The target is an AMP-binding enzyme C-terminal domain-containing protein.

Target sequence: MMAEDGRVSILGRMRDVIVRGHEHVYPQEIEHFLYTHPAVQEVQAISRNNCTQVVGVPDERQSEEVCAWIKLKPGFSLSQEDIKNFCKRRLSHYKIPRYVLFVSEFPKTVSGKVQKHVMKEESRKILHL

Starting minibinder: DPVDTLLVRADARDEADERRVARRVVALFREFIAEEEAEAAEEEEEGAAGRRYRLVALFNNGDEFIITYVGGRLTARFRRRQ

All structures and effects on binding here are computed, not measured, and may be mistaken.

The starting binder is the first reference, the design to beat. Its loop residue Asp11 makes backbone hydrogen bonds with target Arg7, and Glu39, in its first helix, rests against target Ser111 and Lys113. Would Asp11Ile + Glu39Asp hurt its grip on the target?

No, binding is predicted to improve, and this design becomes the reference. Ile11 keeps the backbone bonds, which need no particular side chain. Asp39 leaves Lys113 but stays against Ser111 and forms a salt bridge with target Arg48. That charge pair may help, though neither change is tried alone.

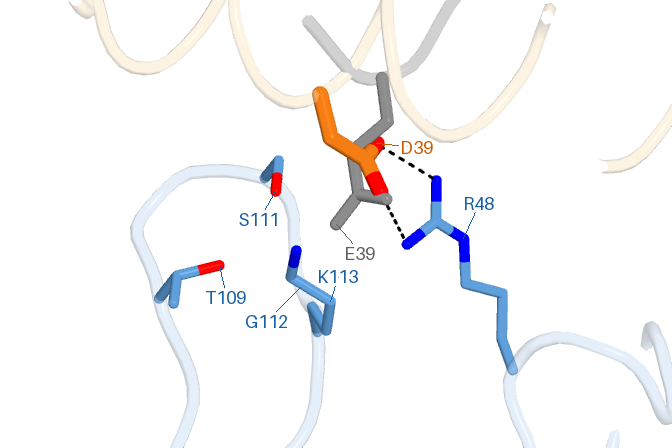
Glu39Asp near target Arg48, Ser111 and Lys113, with the old side chain gray, the new one orange and target residues blue. The close-ups each come from a single predicted structure, whose polar contacts are dashed; the description keeps to bonds found in a majority of the models.

Binder Glu42, on the same helix, lies against target Ser111. Does Glu42Tyr make a stronger or a weaker binder?

Weaker, by prediction. The tyrosine touches both Val110 and Ser111 of the target, so added contact does not ensure improvement. An acid may suit the surroundings of this loop better than a bulky ring.

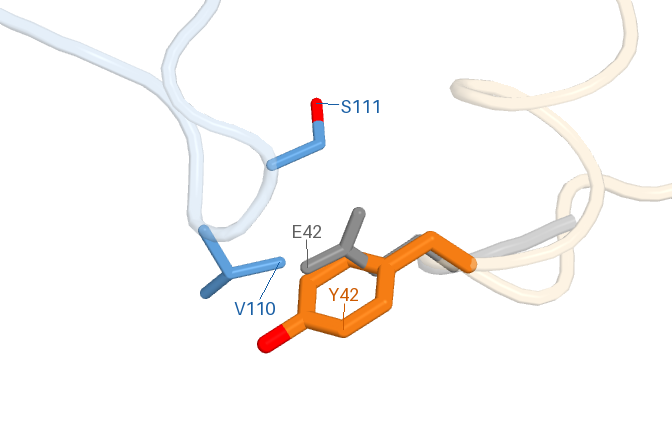
Glu42Tyr beside target Val110 and Ser111.

The binder's helical Glu35 has no lasting contact with the target. Does Glu35Tyr reduce affinity?

Yes, predicted affinity falls. The ring only grazes target Ser47 and Arg48, probably too little to repay the loss of negative charge near an arginine.

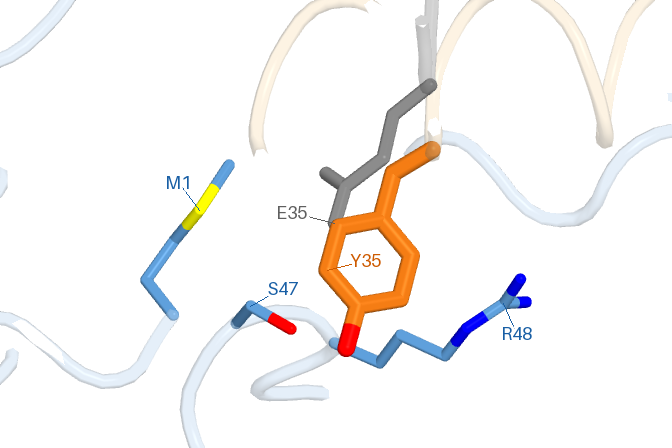
Glu35Tyr with target Met1, Ser47 and Arg48.

In the binder's first helix, Glu18 makes no steady target contact, while Glu43 nestles against target Thr109 and Ser111 and hydrogen-bonds to both. True or false: Glu18Gln + Glu43Ala changes binding very little.

False; modelled binding deteriorates. Gln18 remains out of contact, Ala43 merely brushes target Val110, and binder Glu42 slips off Ser111. The lost hydrogen bonds are a plausible cause, but this design cannot separate the changes.

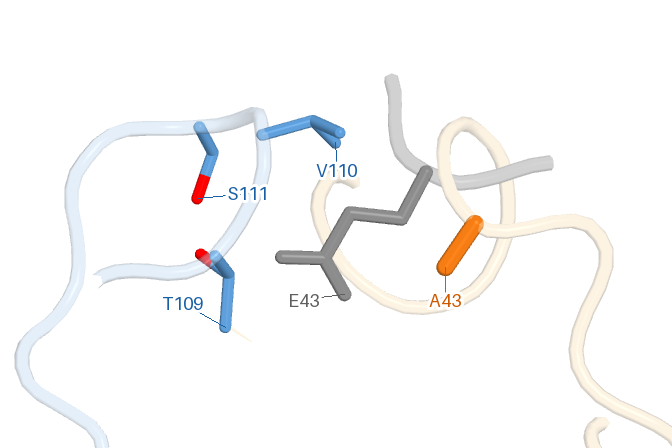
Glu43Ala with target Thr109, Val110 and Ser111.

Binder Glu31, midway along that helix, leans on target Met1. Would the Glu31Met design be worse at binding the target, or better?

Worse, in the prediction. The methionine finds no stable partner. Farther along, binder Asp39 and Glu42 leave target Ser111, and Glu43 loses its bond to Thr109. The glutamate's charge may help position the helix.

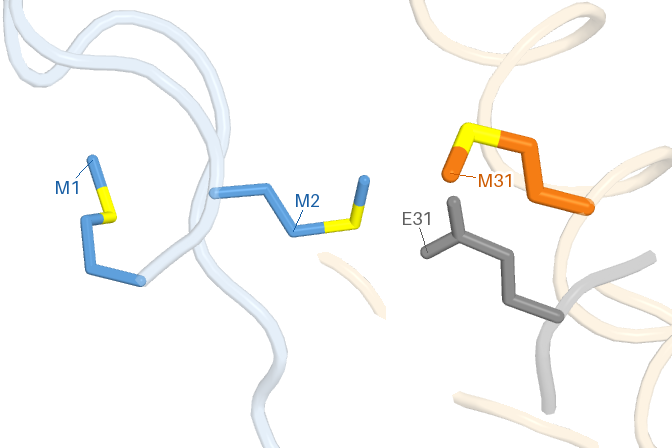
Glu31Met near target Met1 and Met2.

Ala10, at the end of the binder's first strand, just reaches target Arg7. Would Ala10Leu loosen the binder's hold?

Yes, binding is expected to weaken. Leucine gains contact with target Val8, but the binder's helix loses contacts with target Met1, Thr109 and Ser111. The larger side chain may nudge the binder out of position.

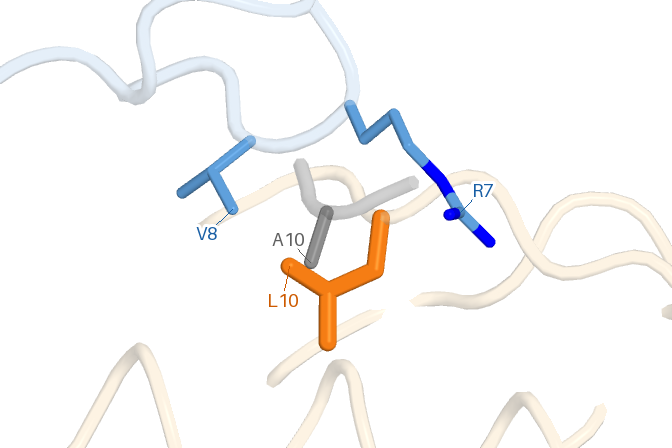
Ala10Leu beside target Arg7 and Val8.

Binder Glu43 hydrogen-bonds to target Thr109 and Ser111. Is Glu43Ala on its own a stronger or a weaker binder than the reference?

It is predicted to be weaker. Alanine makes no lasting contact, and binder Glu42 again leaves Ser111. Binder Asp39 takes over hydrogen bonding to Thr109 and Ser111, apparently without making up the loss. This change thus does harm even without Glu18Gln, suggesting that the long, polar glutamate secures this end of the helix.

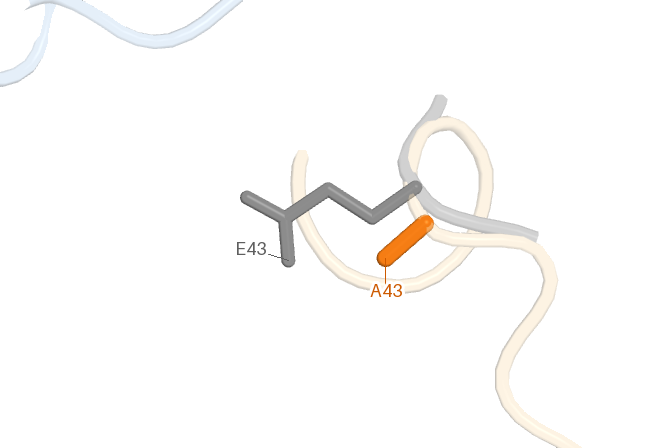
Glu43Ala, with the old binder laid onto the new pose and no target residue near enough to draw.

The reference still has Glu31 against target Met1. Does Glu31Tyr lower affinity?

Yes, computed affinity drops. Tyrosine keeps the Met1 contact, so the contacts do not explain the result. Both replacements at this position remove a negative charge, which may be what matters.

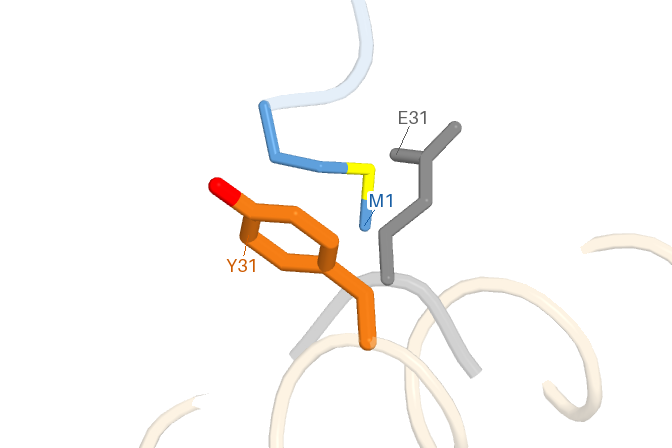
Glu31Tyr beside target Met1.

Thr5, in the binder's first strand, pairs its backbone with target Met14 and also packs against that residue. True or false: Thr5Trp leaves binding much the same.

False; predicted binding deteriorates sharply. The Met14 contacts survive, but binder Arg9 loses its salt bridge to target Glu29, and the helix trades some contacts for others. Threonine is compact and branched close to the backbone, which favors strands, and a large ring may disturb how this strand sits.

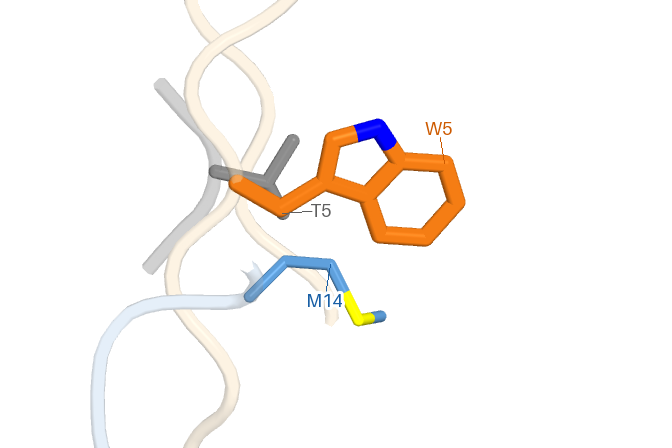
Thr5Trp beside target Met14.

On the binder's helix, Phe32 lies against target Arg13, and Glu36 forms salt bridges with target Arg13 and Lys113. Would Phe32Tyr + Glu36Asp bind better or worse?

Worse, as modelled. Tyr32 only skims target Met1 and Arg13, while Asp36 keeps Lys113 but loses Arg13. Packing against target Thr109 and Ser111 also thins. The shorter acid may lack reach, or the added hydroxyl may displace the ring; either could be responsible.

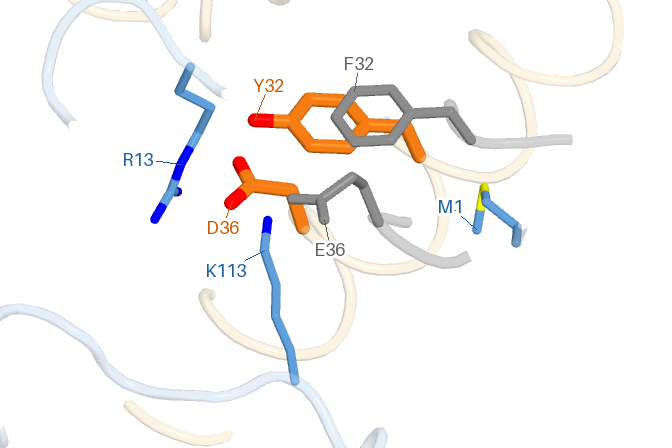
Phe32Tyr + Glu36Asp with target Met1, Arg13 and Lys113.

Arg9, in the binder's first strand, pairs its backbone with target Ser9, rests on Leu11 and forms a salt bridge with Glu29. Would Arg9Asp hurt the grip?

Yes, a large loss is predicted. The backbone pairing and Leu11 contact remain, but the salt bridge disappears. Reversing the charge probably turns attraction to target Glu29 into repulsion.

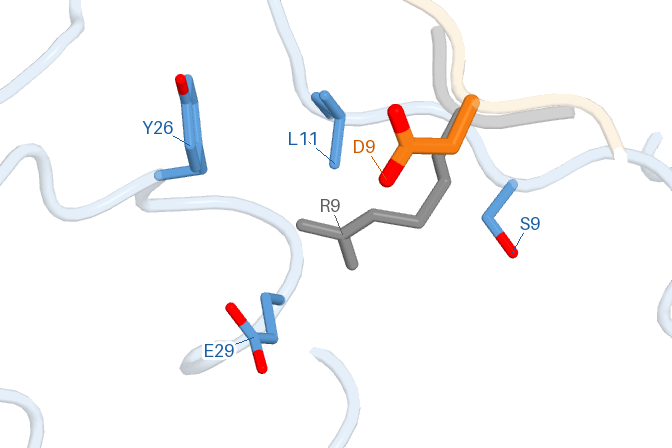
Arg9Asp with target Ser9, Leu11, Tyr26 and Glu29.

Binder Thr5 sits against target Met14, backbone to backbone. Would you call Thr5Met a stronger or a weaker binder?

Much weaker, by prediction. As with tryptophan, the Met14 contacts persist while the bridge from binder Arg9 to target Glu29 breaks. Binder Phe32 also leaves target Arg13. A flexible hydrophobic chain does not rescue the position, which suggests that threonine's short, branched shape matters.

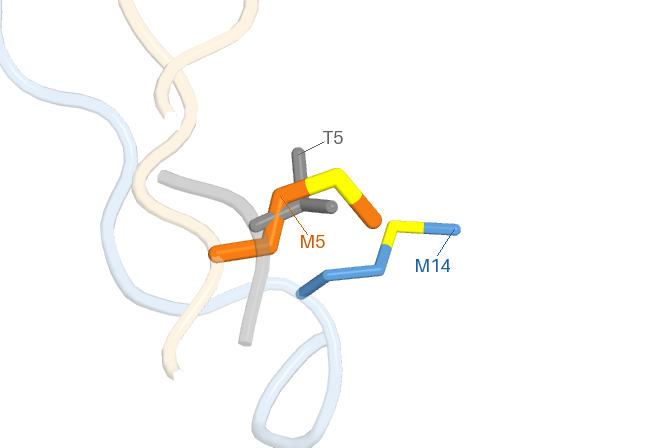
Thr5Met beside target Met14.

Leu58, in the binder's second strand, makes only glancing contact with target Leu11. Does Leu58Phe reduce affinity?

No, it raises predicted affinity, and this design becomes the reference. The ring still only grazes Leu11, while binder Glu43 gains contact with target Val110. Phenylalanine may fill the space beside the paired strands better, though the contacts offer little explanation.

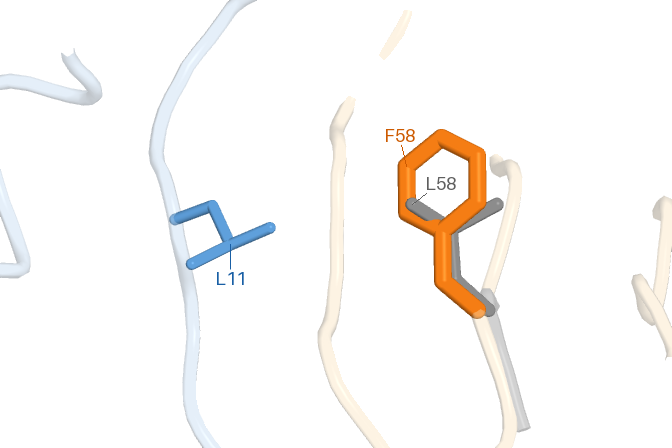
Leu58Phe near target Leu11.

Leu6, in the binder's first strand, lies over target Gly12. True or false: Leu6Ala makes little difference to binding.

False; modelled binding falls steeply. Alanine scarcely reaches Gly12, and the binder's helix loses contacts with target Arg48, Val110 and Ser111. Glycine has no side chain, so it likely leaves a hollow that leucine fills and alanine cannot.

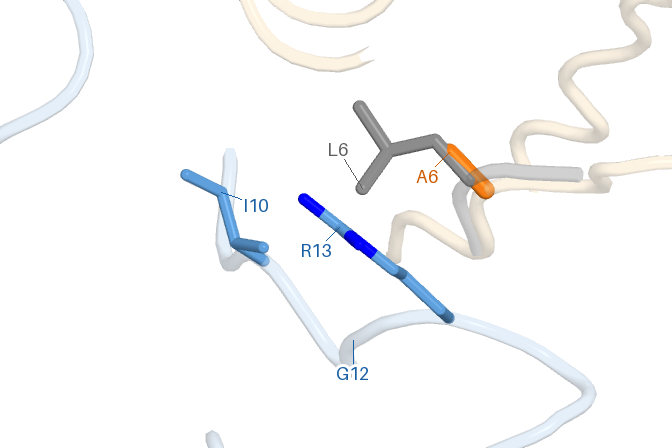
Leu6Ala with target Ile10, Gly12 and Arg13.

Asp4, at the start of the binder's first strand, forms salt bridges with target Arg13 and Arg15. Hypothetically, would Asp4Glu leave this binder worse at holding the target, or better?

Better, in the prediction, and this design becomes the reference. Glutamate keeps both bridges and also lies against Arg13. Its extra methylene probably lets it settle along the arginine while preserving the charge pairing.

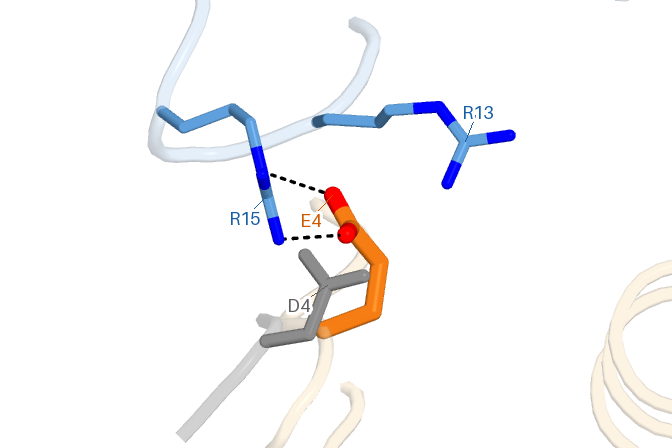
Asp4Glu with target Arg13 and Arg15.

Binder Leu6 still covers target Gly12. Would Leu6Arg weaken the binder's hold?

Yes, weaker binding is expected. Arginine gives up the Gly12 contact and brings positive charge close to target Arg13, while binder Val25 and Phe32 come away from target Val8 and Arg13, respectively. Taken with the alanine result, this suggests a need for both bulk and nonpolar character.

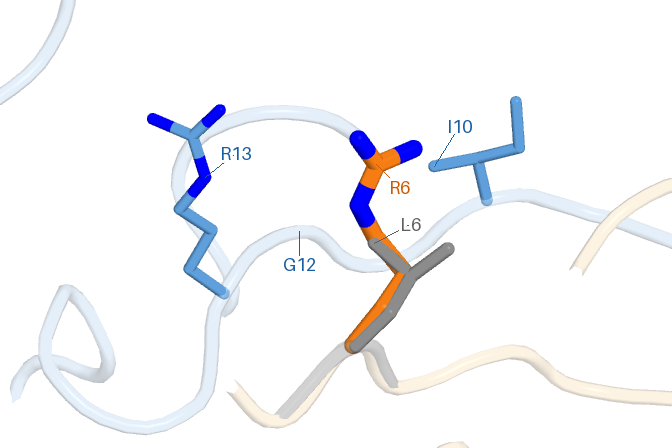
Leu6Arg with target Ile10, Gly12 and Arg13.

Binder Thr5 continues to pair with and touch target Met14. Does Thr5Glu give a stronger or a weaker binder?

Far weaker, as computed. No reliable bound arrangement emerges, so there are no new contacts to interpret. Like tryptophan and methionine, glutamate is longer than threonine and lacks its strand-favoring branch, a possible common cause.

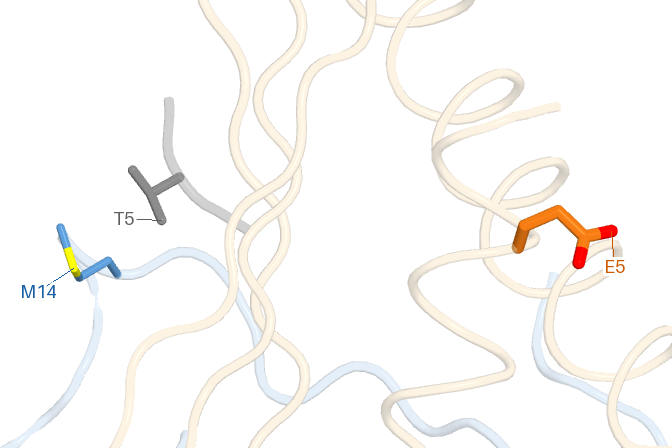
Thr5Glu laid onto the earlier design's pose, beside target Met14.

In the binder's helix, Arg24 forms a salt bridge with target Asp5 while sitting near the like-charged Arg7, and Glu36 bridges target Arg13 and Lys113. Does Arg24Gln + Glu36Pro lower affinity?

Yes, predicted affinity drops a long way. Gln24 only brushes target Glu4 and Val8, Pro36 makes no steady contact, and the helix loosens at target Thr109 and Ser111. Both changes remove salt bridges, and proline also tends to break helices, but their shares of the loss are unknown.

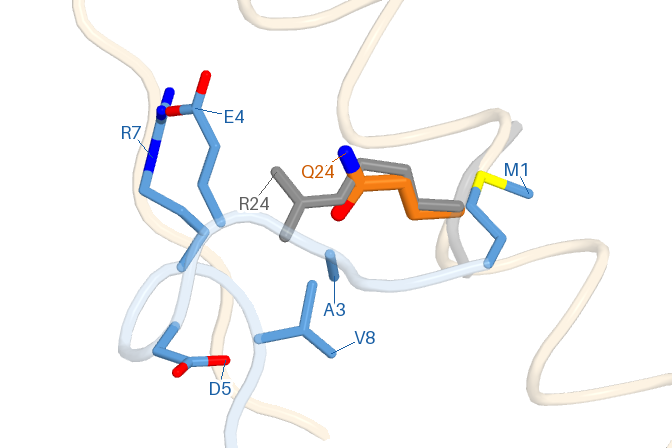
Arg24Gln with nearby target residues, including Glu4, Asp5, Arg7 and Val8.

In the binder's first strand, Glu4 bridges target Arg13 and Arg15. Binder Leu7 pairs its backbone with target Leu11 and Gly12 and packs against Leu11, Met14 and Tyr26. True or false: Glu4Gln + Leu7Asp hardly affects binding.

False; binding is predicted to deteriorate greatly. Gln4 has only a hydrogen bond to Arg15. Asp7 keeps the backbone pairing and gains a hydrogen bond to Tyr26, but loses Met14. Salt bridges to target Glu29 and Lys113 also vanish. Neutralizing one position and putting charge into a hydrophobic patch could each be costly.

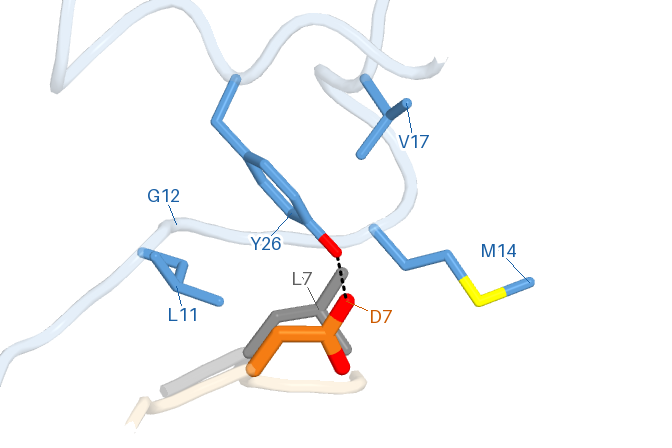
Leu7Asp with target Leu11, Gly12, Met14, Val17 and Tyr26.

The best design overall carries Asp4Glu + Asp11Ile + Glu39Asp + Leu58Phe. It is predicted to bind far better than the starting binder, with a confidently modelled interface.

Final sequence: DPVETLLVRAIARDEADERRVARRVVALFREFIAEEEADAAEEEEEGAAGRRYRLVAFFNNGDEFIITYVGGRLTARFRRRQ

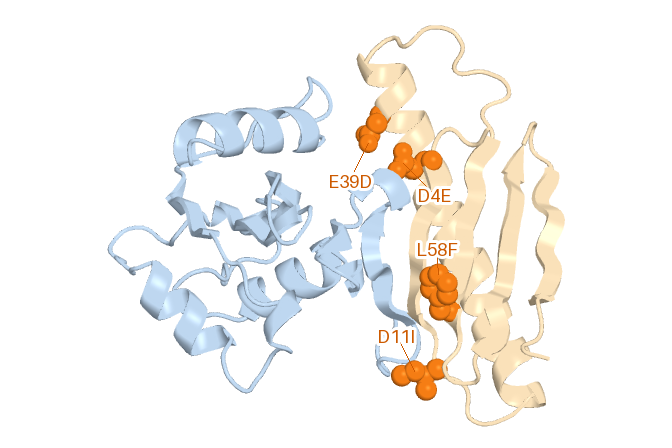
The whole final complex, with the target pale blue, the binder pale orange and side chains that differ from the start as orange spheres.

The predictions favor a binder strand that pairs with the target's backbone from Arg7 to Met14. Along it, they favor glutamate at binder position 4 for target Arg13 and Arg15, compact threonine at 5, leucine at 6 over Gly12, and arginine at 9 for Glu29. Leucine at 7 covers the patch formed by target Leu11, Met14 and Tyr26, and phenylalanine at 58 also rests on Leu11 in the final model.

On the binder's helix, the favored design keeps Arg24 for target Asp5, Phe32 against Arg13, and Glu36 for Arg13 and Lys113, although these are changed only in paired designs. Acids at binder positions 39, 42 and 43 meet the target loop from Thr109 to Ser111, with Glu43 supplying hydrogen bonds.

The predictions disfavor longer side chains at binder position 5, a small or positive one at 6, an acid at 9, added bulk at 10, and nonpolar or aromatic replacements for the glutamates at 31, 35, 42 and 43. Charge at 7 and proline in the helix are also suspect, though neither is tried alone.